# Reading a nanobody's interface with a bacterial iron chaperone

The nanobody in these problems covers a patch of strands and loops on a bacterial iron chaperone, where aromatic and other hydrophobic side chains lie beside a polar loop.

Target sequence: MAAAPEPLRALLTRLRVQLSQALPDAEEVMMYGMPGFRIDGALVAGYAAFSKQCGLYIDPGAIADNAEAISALNLKATKTGVTFSAARPITDALVKTLAVASRHKKGVQGLD

Starting nanobody: QVQLVESGGGLVQPGRSLRLSCAASGYTLRDDIIAWYRQAPGKQRELVASILIGDKAYYADSVKGRFTISRDNGKNTVYLQMNSLKPEDTAVYYCNVVFAGYWGQGTQVTVSS

Predicted structure:
Amino acid sequence: MAAAPEPLRALLTRLRVQLSQALPDAEEVMMYGMPGFRIDGALVAGYAAFSKQCGLYIDPGAIADNAEAISALNLKATKTGVTFSAARPITDALVKTLAVASRHKKGVQGLD
Amino acid sequence: QVQLVESGGGLVQPGRSLRLSCAASGYTLRDDIIAWYRQAPGKQRELVASILIGDKAYYADSVKGRFTISRDNGKNTVYLQMNSLKPEDTAVYYCNVVFAGYWGQGTQVTVSS
Repeated sequence: MAAAPEPLRALLTRLRVQLSQALPDAEEVMMYGMPGFRIDGALVAGYAAFSKQCGLYIDPGAIADNAEAISALNLKATKTGVTFSAARPITDALVKTLAVASRHKKGVQGLD
Repeated sequence: QVQLVESGGGLVQPGRSLRLSCAASGYTLRDDIIAWYRQAPGKQRELVASILIGDKAYYADSVKGRFTISRDNGKNTVYLQMNSLKPEDTAVYYCNVVFAGYWGQGTQVTVSS
């Protein structure tokens, strides 16, 4: 993974910590050229930096189910991801909500 | 209904090129990470290349410099250009939509003199 510009790197570091706490049974991996969290072979969450913003990527169902919360923070979403930046930050609470929702949508057989 | 259709495989001699296509219906490929995997007989399926949301591409070390992944969002299709093919590239190649979890049926590539 290429190093992100300083503002974006700090945001990704915080995101990584929140994902790790939300997905304690996940393996932290570099997969598809992107850092992420894997459970039973499935990439439950991934994240990346682009030129001007960061992205958090998860199951499309988790995005759909949480569209109102994402919109309430004025964040842009695609079917699989939410982008954010220092000017338009994502909250720790929303990161955890999305990560847990993504794990649920994938039906991953982890530690149950 | 989502379908992924791979095409472009075949039998070729070492040093030649092939271009694989993965065309999707029922899902917009722009919204996900698209990966090409391959599986040779008796081996585990391995990641070959991926194209991220934002079109940055990543490659396995064994194919860097020879393979190029690209995406045509207007045709909802992802391509794998495979140059300088080697016998070690012989495998079934699969297209995968990473976060949505869809797989194609695969296309055979055989590199043999």

At the outset, several binder residues surround target Tyr32, CDR3 reaches the strands around target Tyr57, and CDR1 meets target Lys79 and Thr80. All structures, and all gains or losses in binding, are computed rather than measured.

Numbering runs sequentially along each chain, without an antibody scheme. Residues belong to the binder unless marked as the target's. Each mutant is made from the running best, initially the starting nanobody.

## 1. Ser50Ile, Ile53Tyr and Phe99Thr

Problem: Consider Ser50Ile, Ile53Tyr and Phe99Thr. Ser50 hydrogen-bonds to target Tyr32's backbone, Ile53 touches target Tyr57, and Phe99 nestles among target Met34, Leu43, Ala45, Tyr57, Ile58 and Thr80. Do they raise, lower or preserve predicted binding?

Solution: They lower it sharply, and no reliable pose emerges. Threonine probably cannot fill the phenyl ring's place, though any of the three could be responsible.

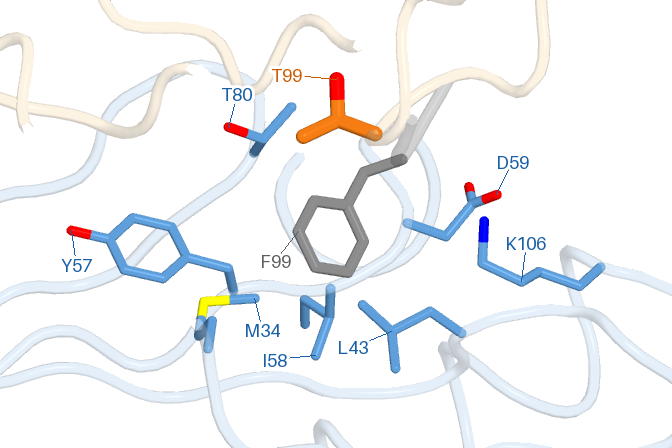
Phe99Thr overlaid on the earlier pose, old side chain gray and new orange, with target residues including Met34, Leu43 and Tyr57 in blue. Throughout, dashed lines are the polar contacts of just the one model drawn; the text counts only contacts that most of the models share.

## 2. Ser50Tyr

Problem: Ser50 lies against target Tyr32 and bonds to its backbone. Does predicted binding survive Ser50Tyr intact?

Solution: No, it weakens. The binder's placement becomes uncertain, but a bulky ring plausibly crowds target Tyr32.

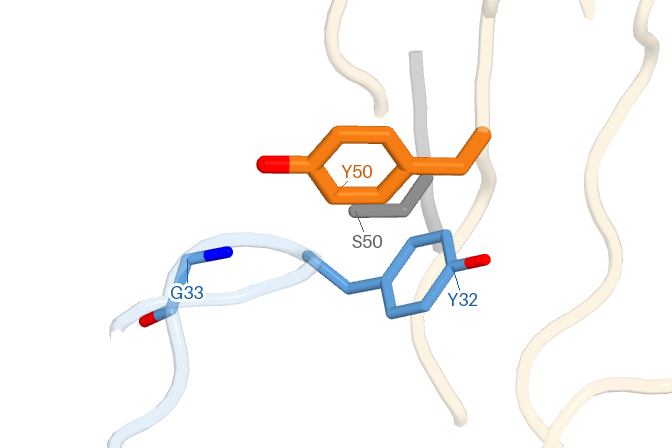
Ser50Tyr beside target Tyr32 and Gly33.

## 3. Asp32Glu and Ser50Asp

Problem: Asp32 touches target Thr80, and Ser50 meets target Tyr32. Could Asp32Glu with Ser50Asp weaken the interaction?

Solution: Yes, a large loss is predicted, with no dependable pose. Burying a charge at position 50 may be costly, though neither mutation is isolated.

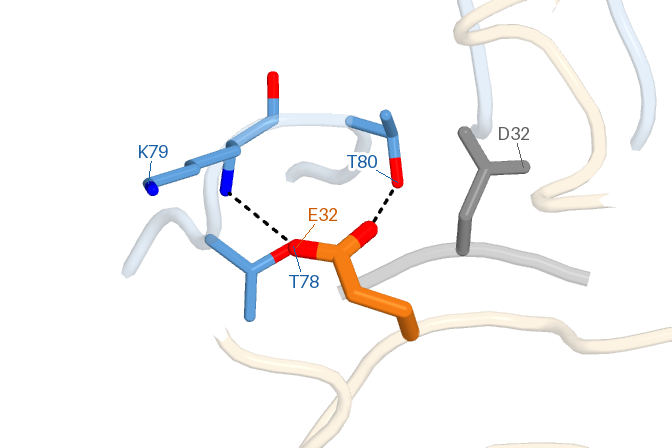
Asp32Glu near target Thr78, Lys79 and Thr80.

## 4. Gly54Asp, Lys56Arg and Tyr58Asp

Problem: Consider Gly54Asp, Lys56Arg and Tyr58Asp in CDR2. Gly54 grazes target Phe50, Lys56 has no lasting partner, and Tyr58 covers target Tyr32 and Gly33. Does predicted binding rise, fall or hold?

Solution: It rises, and this becomes the running best. Asp54 rests on target Phe50, Arg56 hydrogen-bonds to target Ala49's backbone, and Asp58 keeps the tyrosine's partners. The added contacts may outweigh framework Tyr37's lost packing against target Tyr32.

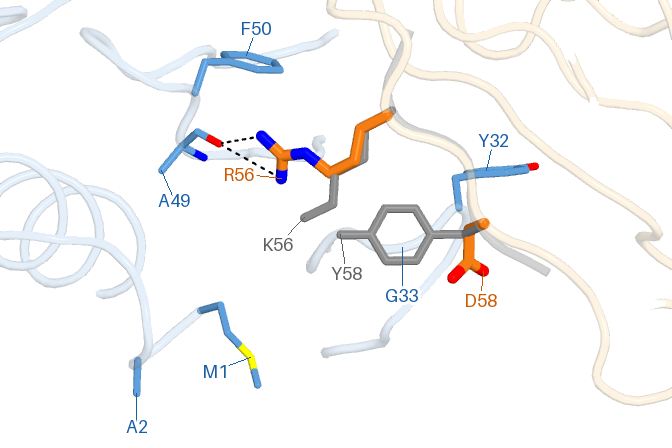
Tyr58Asp and Lys56Arg with target Tyr32, Gly33, Ala49 and Phe50.

## 5. Ser50Ala and Val98Phe

Problem: Ser50 and CDR3's Val98 both touch target Tyr32. Does predicted binding survive Ser50Ala with Val98Phe intact?

Solution: No, it weakens greatly, leaving no trustworthy pose. The larger residue at 98 may crowd target Tyr32, or the serine's hydroxyl may be missed.

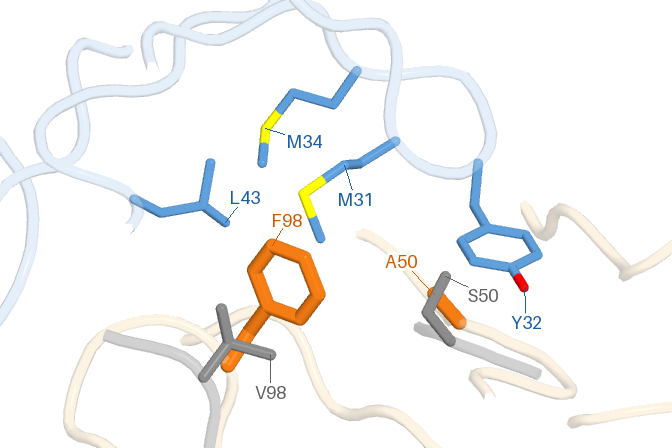
Val98Phe and Ser50Ala with target Met31, Tyr32, Met34 and Leu43.

## 6. Ile53Pro

Problem: Ile53 in CDR2 leans on target Tyr57. Could Ile53Pro weaken the interaction?

Solution: Unlikely; it is predicted to strengthen it greatly, and it joins the running best. Pro53 touches both target Phe50 and Tyr57, and Ile33 now reaches that tyrosine too. Proline's ring packs well against aromatics, and its restricted backbone may steady the loop.

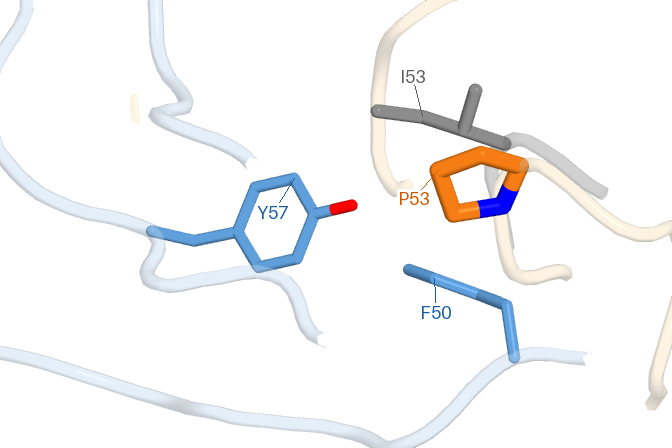
Ile53Pro with target Phe50 and Tyr57.

## 7. Pro53Leu

Problem: Consider Pro53Leu, which replaces the ring touching target Phe50 and Tyr57. Does it raise, lower or preserve predicted binding?

Solution: It lowers it steeply. Leu53 keeps only target Tyr57, which Ile33 no longer reaches, although Asp31's backbone regains a bond to target Thr80. Hydrophobicity alone seems a poor substitute for proline's shape.

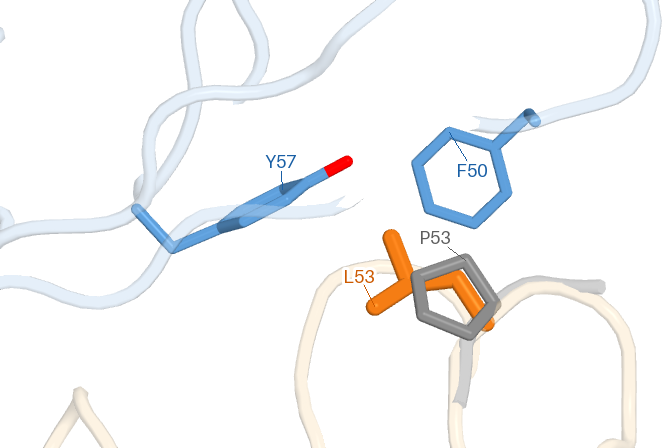
Pro53Leu beside target Phe50 and Tyr57.

## 8. Asp32Asn, Pro53Met and Arg56Val

Problem: Asp32 hydrogen-bonds to target Thr80, Pro53 meets target Phe50 and Tyr57, and Arg56 bonds to target Ala49. Does predicted binding survive Asp32Asn, Pro53Met and Arg56Val intact?

Solution: No, it drops a long way. Asn32 keeps the hydrogen bond and Met53 both aromatic partners, but Val56 loses contact. The missing arginine bond or a looser loop could explain the drop.

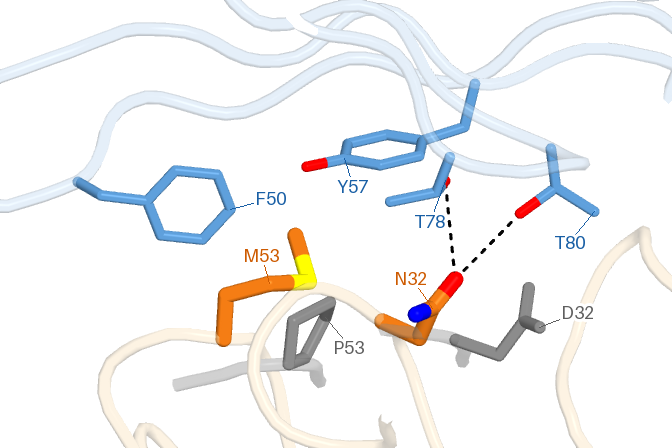
Pro53Met and Asp32Asn with target Phe50, Tyr57, Thr78 and Thr80.

## 9. Asp54Lys and Asp58Gly

Problem: Asp54 rests on target Phe50, and Asp58 on target Tyr32 and Gly33. Could Asp54Lys with Asp58Gly weaken the interaction?

Solution: Unlikely; it is expected to stay similar, and the running best stands. Lys54 still touches target Phe50, suggesting that charge matters little there. Gly58 loses contact, perhaps offset by Leu52 settling against target Tyr32.

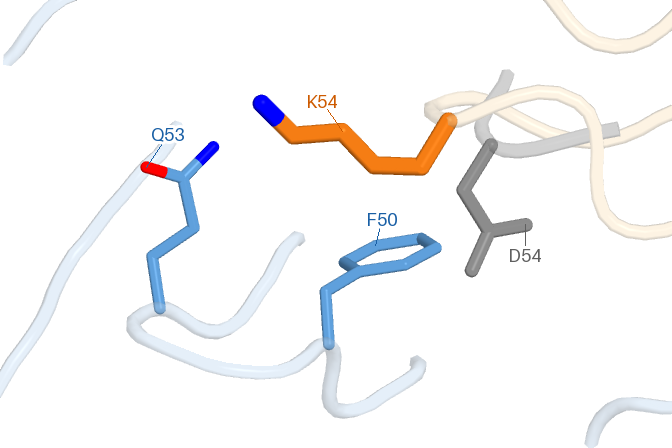
Asp54Lys near target Phe50 and Gln53.

## 10. Asp32Arg

Problem: Consider Asp32Arg in CDR1, where aspartate touches and hydrogen-bonds to target Thr80. Does predicted binding rise, fall or hold?

Solution: It falls. Arg32 lies against target Thr78 instead, and Phe99 trades packing with target Met34 for target Lys106. The long, positive side chain apparently cannot replace a hydrogen-bond acceptor here.

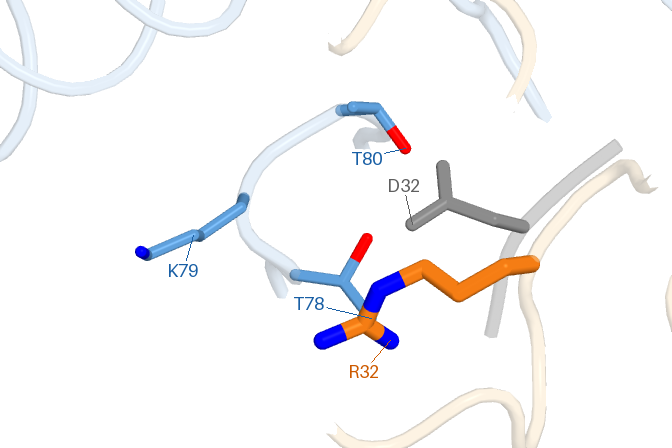
Asp32Arg with target Thr78, Lys79 and Thr80.

## 11. Asp32Arg and Ile33Leu

Problem: Asp32 bonds to target Thr80, while Ile33 spans target Tyr32, Met34 and Tyr57. Does predicted binding survive Asp32Arg with Ile33Leu intact?

Solution: No, it weakens severely. Arg32 again shifts to target Thr78, and Leu33 retains only target Tyr32. Since Asp32Arg alone costs less, leucine probably adds harm by moving the side chain's branch away from the backbone.

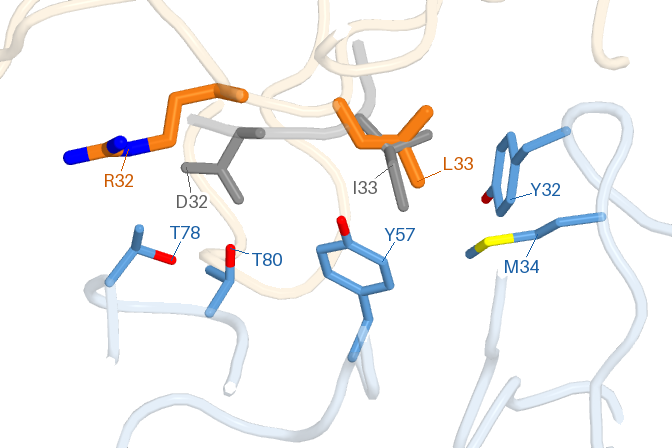
Ile33Leu and Asp32Arg with target Tyr32, Met34, Tyr57, Thr78 and Thr80.

## 12. Asp31Asn

Problem: Asp31 in CDR1 touches target Thr78. Could Asp31Asn weaken the interaction?

Solution: Unlikely; predicted binding stays similar, and the mutation is not kept. The similarly sized amide makes the same contact, so the charge appears dispensable.

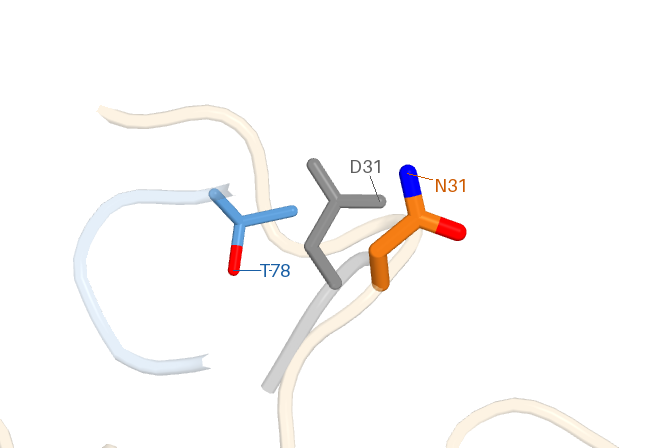
Asp31Asn beside target Thr78.

## 13. Ser50Ile and Phe99Ile

Problem: Consider Ser50Ile with Phe99Ile. Ser50 adjoins target Tyr32, and Phe99 occupies the hydrophobic patch around target Leu43 and Tyr57. Do they raise, lower or preserve predicted binding?

Solution: They lower it greatly. Ile99 keeps its backbone bond to target Lys106 but loses target Met34, Ala45 and Thr80. Ile50 adds target Met31, while Ile33, Ala35 and Tyr37 lose interactions with target Tyr32. Underfilling one site and crowding the other may both contribute.

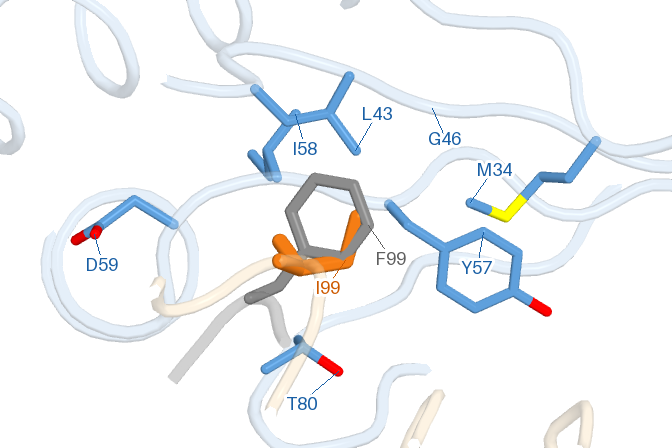
Phe99Ile among target Met34, Leu43, Tyr57, Ile58 and Thr80.

## 14. Thr28Val and Asp32Glu

Problem: In CDR1, Thr28 has no regular partner, and Asp32 bonds to target Thr80. Does predicted binding survive Thr28Val with Asp32Glu intact?

Solution: Yes, and it improves, so both enter the running best. Glu32 keeps the same bond and Val28 stays out of contact, leaving the gain unexplained. In hindsight, Ser50Asp looks the likelier culprit in mutant 3.

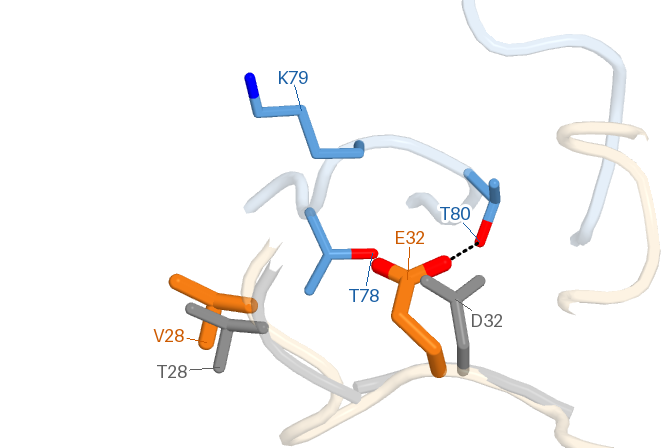
Asp32Glu and Thr28Val with target Thr78, Lys79 and Thr80.

## 15. Tyr27Asp, Leu52Phe and Asp58Gly

Problem: Tyr27 rests on target Lys79, Leu52 brushes target Tyr32 and Met34, and Asp58 meets target Tyr32 and Gly33. Could Tyr27Asp, Leu52Phe and Asp58Gly weaken the interaction?

Solution: Yes, the computed loss is large. Phe52 gains broad contact, from target Tyr32 to Phe50, but Asp27 and Gly58 disengage. Ile33 also loses target Tyr32, and Pro53 loses target Tyr57, so the new ring may be displacing useful packing.

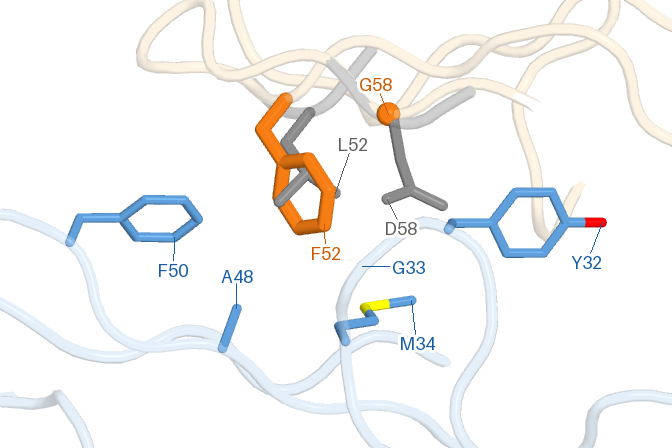
Leu52Phe and Asp58Gly with target Tyr32, Gly33, Met34, Ala48 and Phe50.

## 16. Arg56Ile, Asp58Thr and Val98Asn

Problem: Consider Arg56Ile, Asp58Thr and Val98Asn. Arg56 bonds to target Ala49, while Asp58 and Val98 touch target Tyr32. Does predicted binding rise, fall or hold?

Solution: It falls sharply. Ile56 exchanges the hydrogen bond for contact with target Phe50, and Thr58 and Asn98 only skim target Tyr32. Both the lost bond and the looser packing may matter.

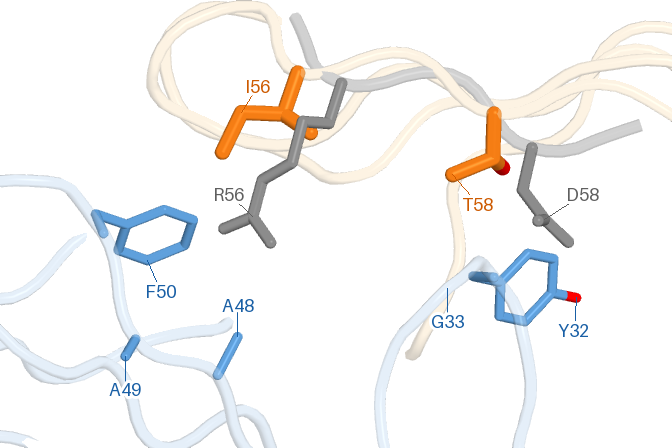
Asp58Thr and Arg56Ile with target Tyr32, Gly33, Ala49 and Phe50.

## 17. Ile33Val and Asp54Glu

Problem: Ile33 touches target Tyr32, Met34 and Tyr57, and Asp54 touches target Phe50. Does predicted binding survive Ile33Val with Asp54Glu intact?

Solution: Yes, at about the same level, so the running best is unchanged. Val33, branched like isoleucine, keeps those partners. Glu54 adds hydrogen bonds to target Ser51, which may merely replace bonds to water.

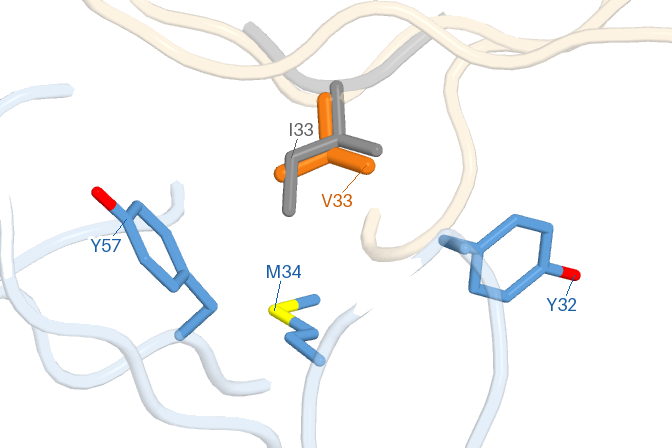
Ile33Val with target Tyr32, Met34 and Tyr57.

## 18. Asp54Trp

Problem: Asp54 lies against target Phe50. Could Asp54Trp weaken the interaction?

Solution: Unlikely; modelled binding is similar, and Asp54 stays. Trp54 touches target Phe50 and Gln53, suggesting a position with room for bulk but little reward for it.

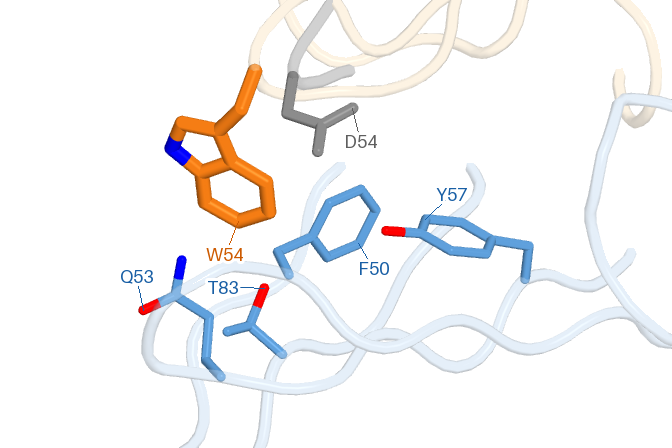
Asp54Trp near target Phe50, Gln53, Tyr57 and Thr83.

## 19. Asp58Leu

Problem: Consider Asp58Leu, where aspartate meets target Tyr32 and Gly33. Does it raise, lower or preserve predicted binding?

Solution: It lowers it. Leu58 keeps target Tyr32 but loses target Gly33. A branched hydrocarbon may suit the polar backbone of this loop less well.

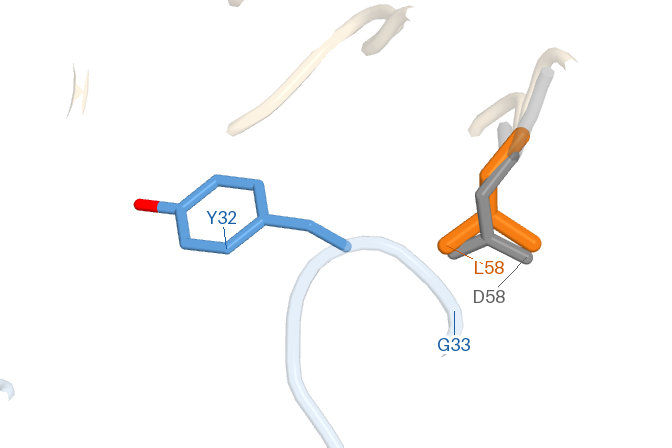
Asp58Leu beside target Tyr32 and Gly33.

## What this target wants from a binder

The overall best is mutant 14, predicted to bind far better than the start. It carries Thr28Val, Asp32Glu, Ile53Pro, Gly54Asp, Lys56Arg and Tyr58Asp.

Final nanobody: QVQLVESGGGLVQPGRSLRLSCAASGYVLRDEIIAWYRQAPGKQRELVASILPDDRADYADSVKGRFTISRDNGKNTVYLQMNSLKPEDTAVYYCNVVFAGYWGQGTQVTVSS

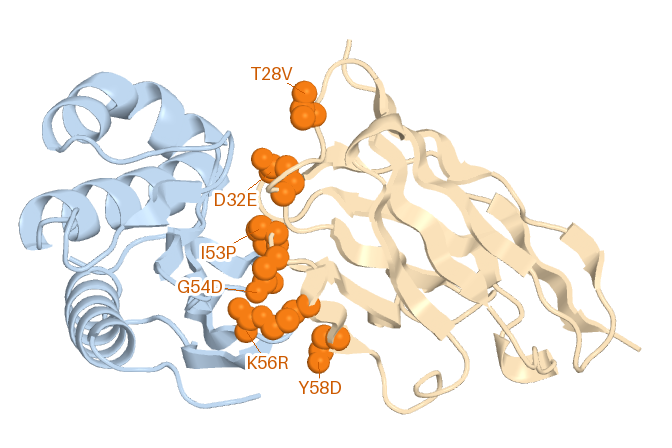
The final complex, target pale blue and binder pale orange, with side chains that differ from the start as orange spheres.

The predictions favor a close fit around target Tyr32, supplied by binder Ile33, Ala35, Tyr37, Leu47, Ser50, Asp58 and Val98. Every mutant replacing Ser50 fares worse, though only tyrosine is tested alone. Position 33 appears to want a side chain branched near the backbone, as in isoleucine or valine.

They also favor Phe99 on the hydrophobic strands, although its replacements always come with other mutations. The clearest single gain is proline at 53, against target Phe50 and Tyr57. Around this core, the preferred designs have an acidic residue at 32 bonding to target Thr80, and arginine at 56 bonding to target Ala49's backbone. Position 54 accepts varied side chains, and 31 tolerates an amide.

The predictions argue against bulk at 50, arginine at 32, and leucine at 33, 53 or 58. They give little reason to pursue new contacts at the expense of the packing around target Tyr32 and Tyr57.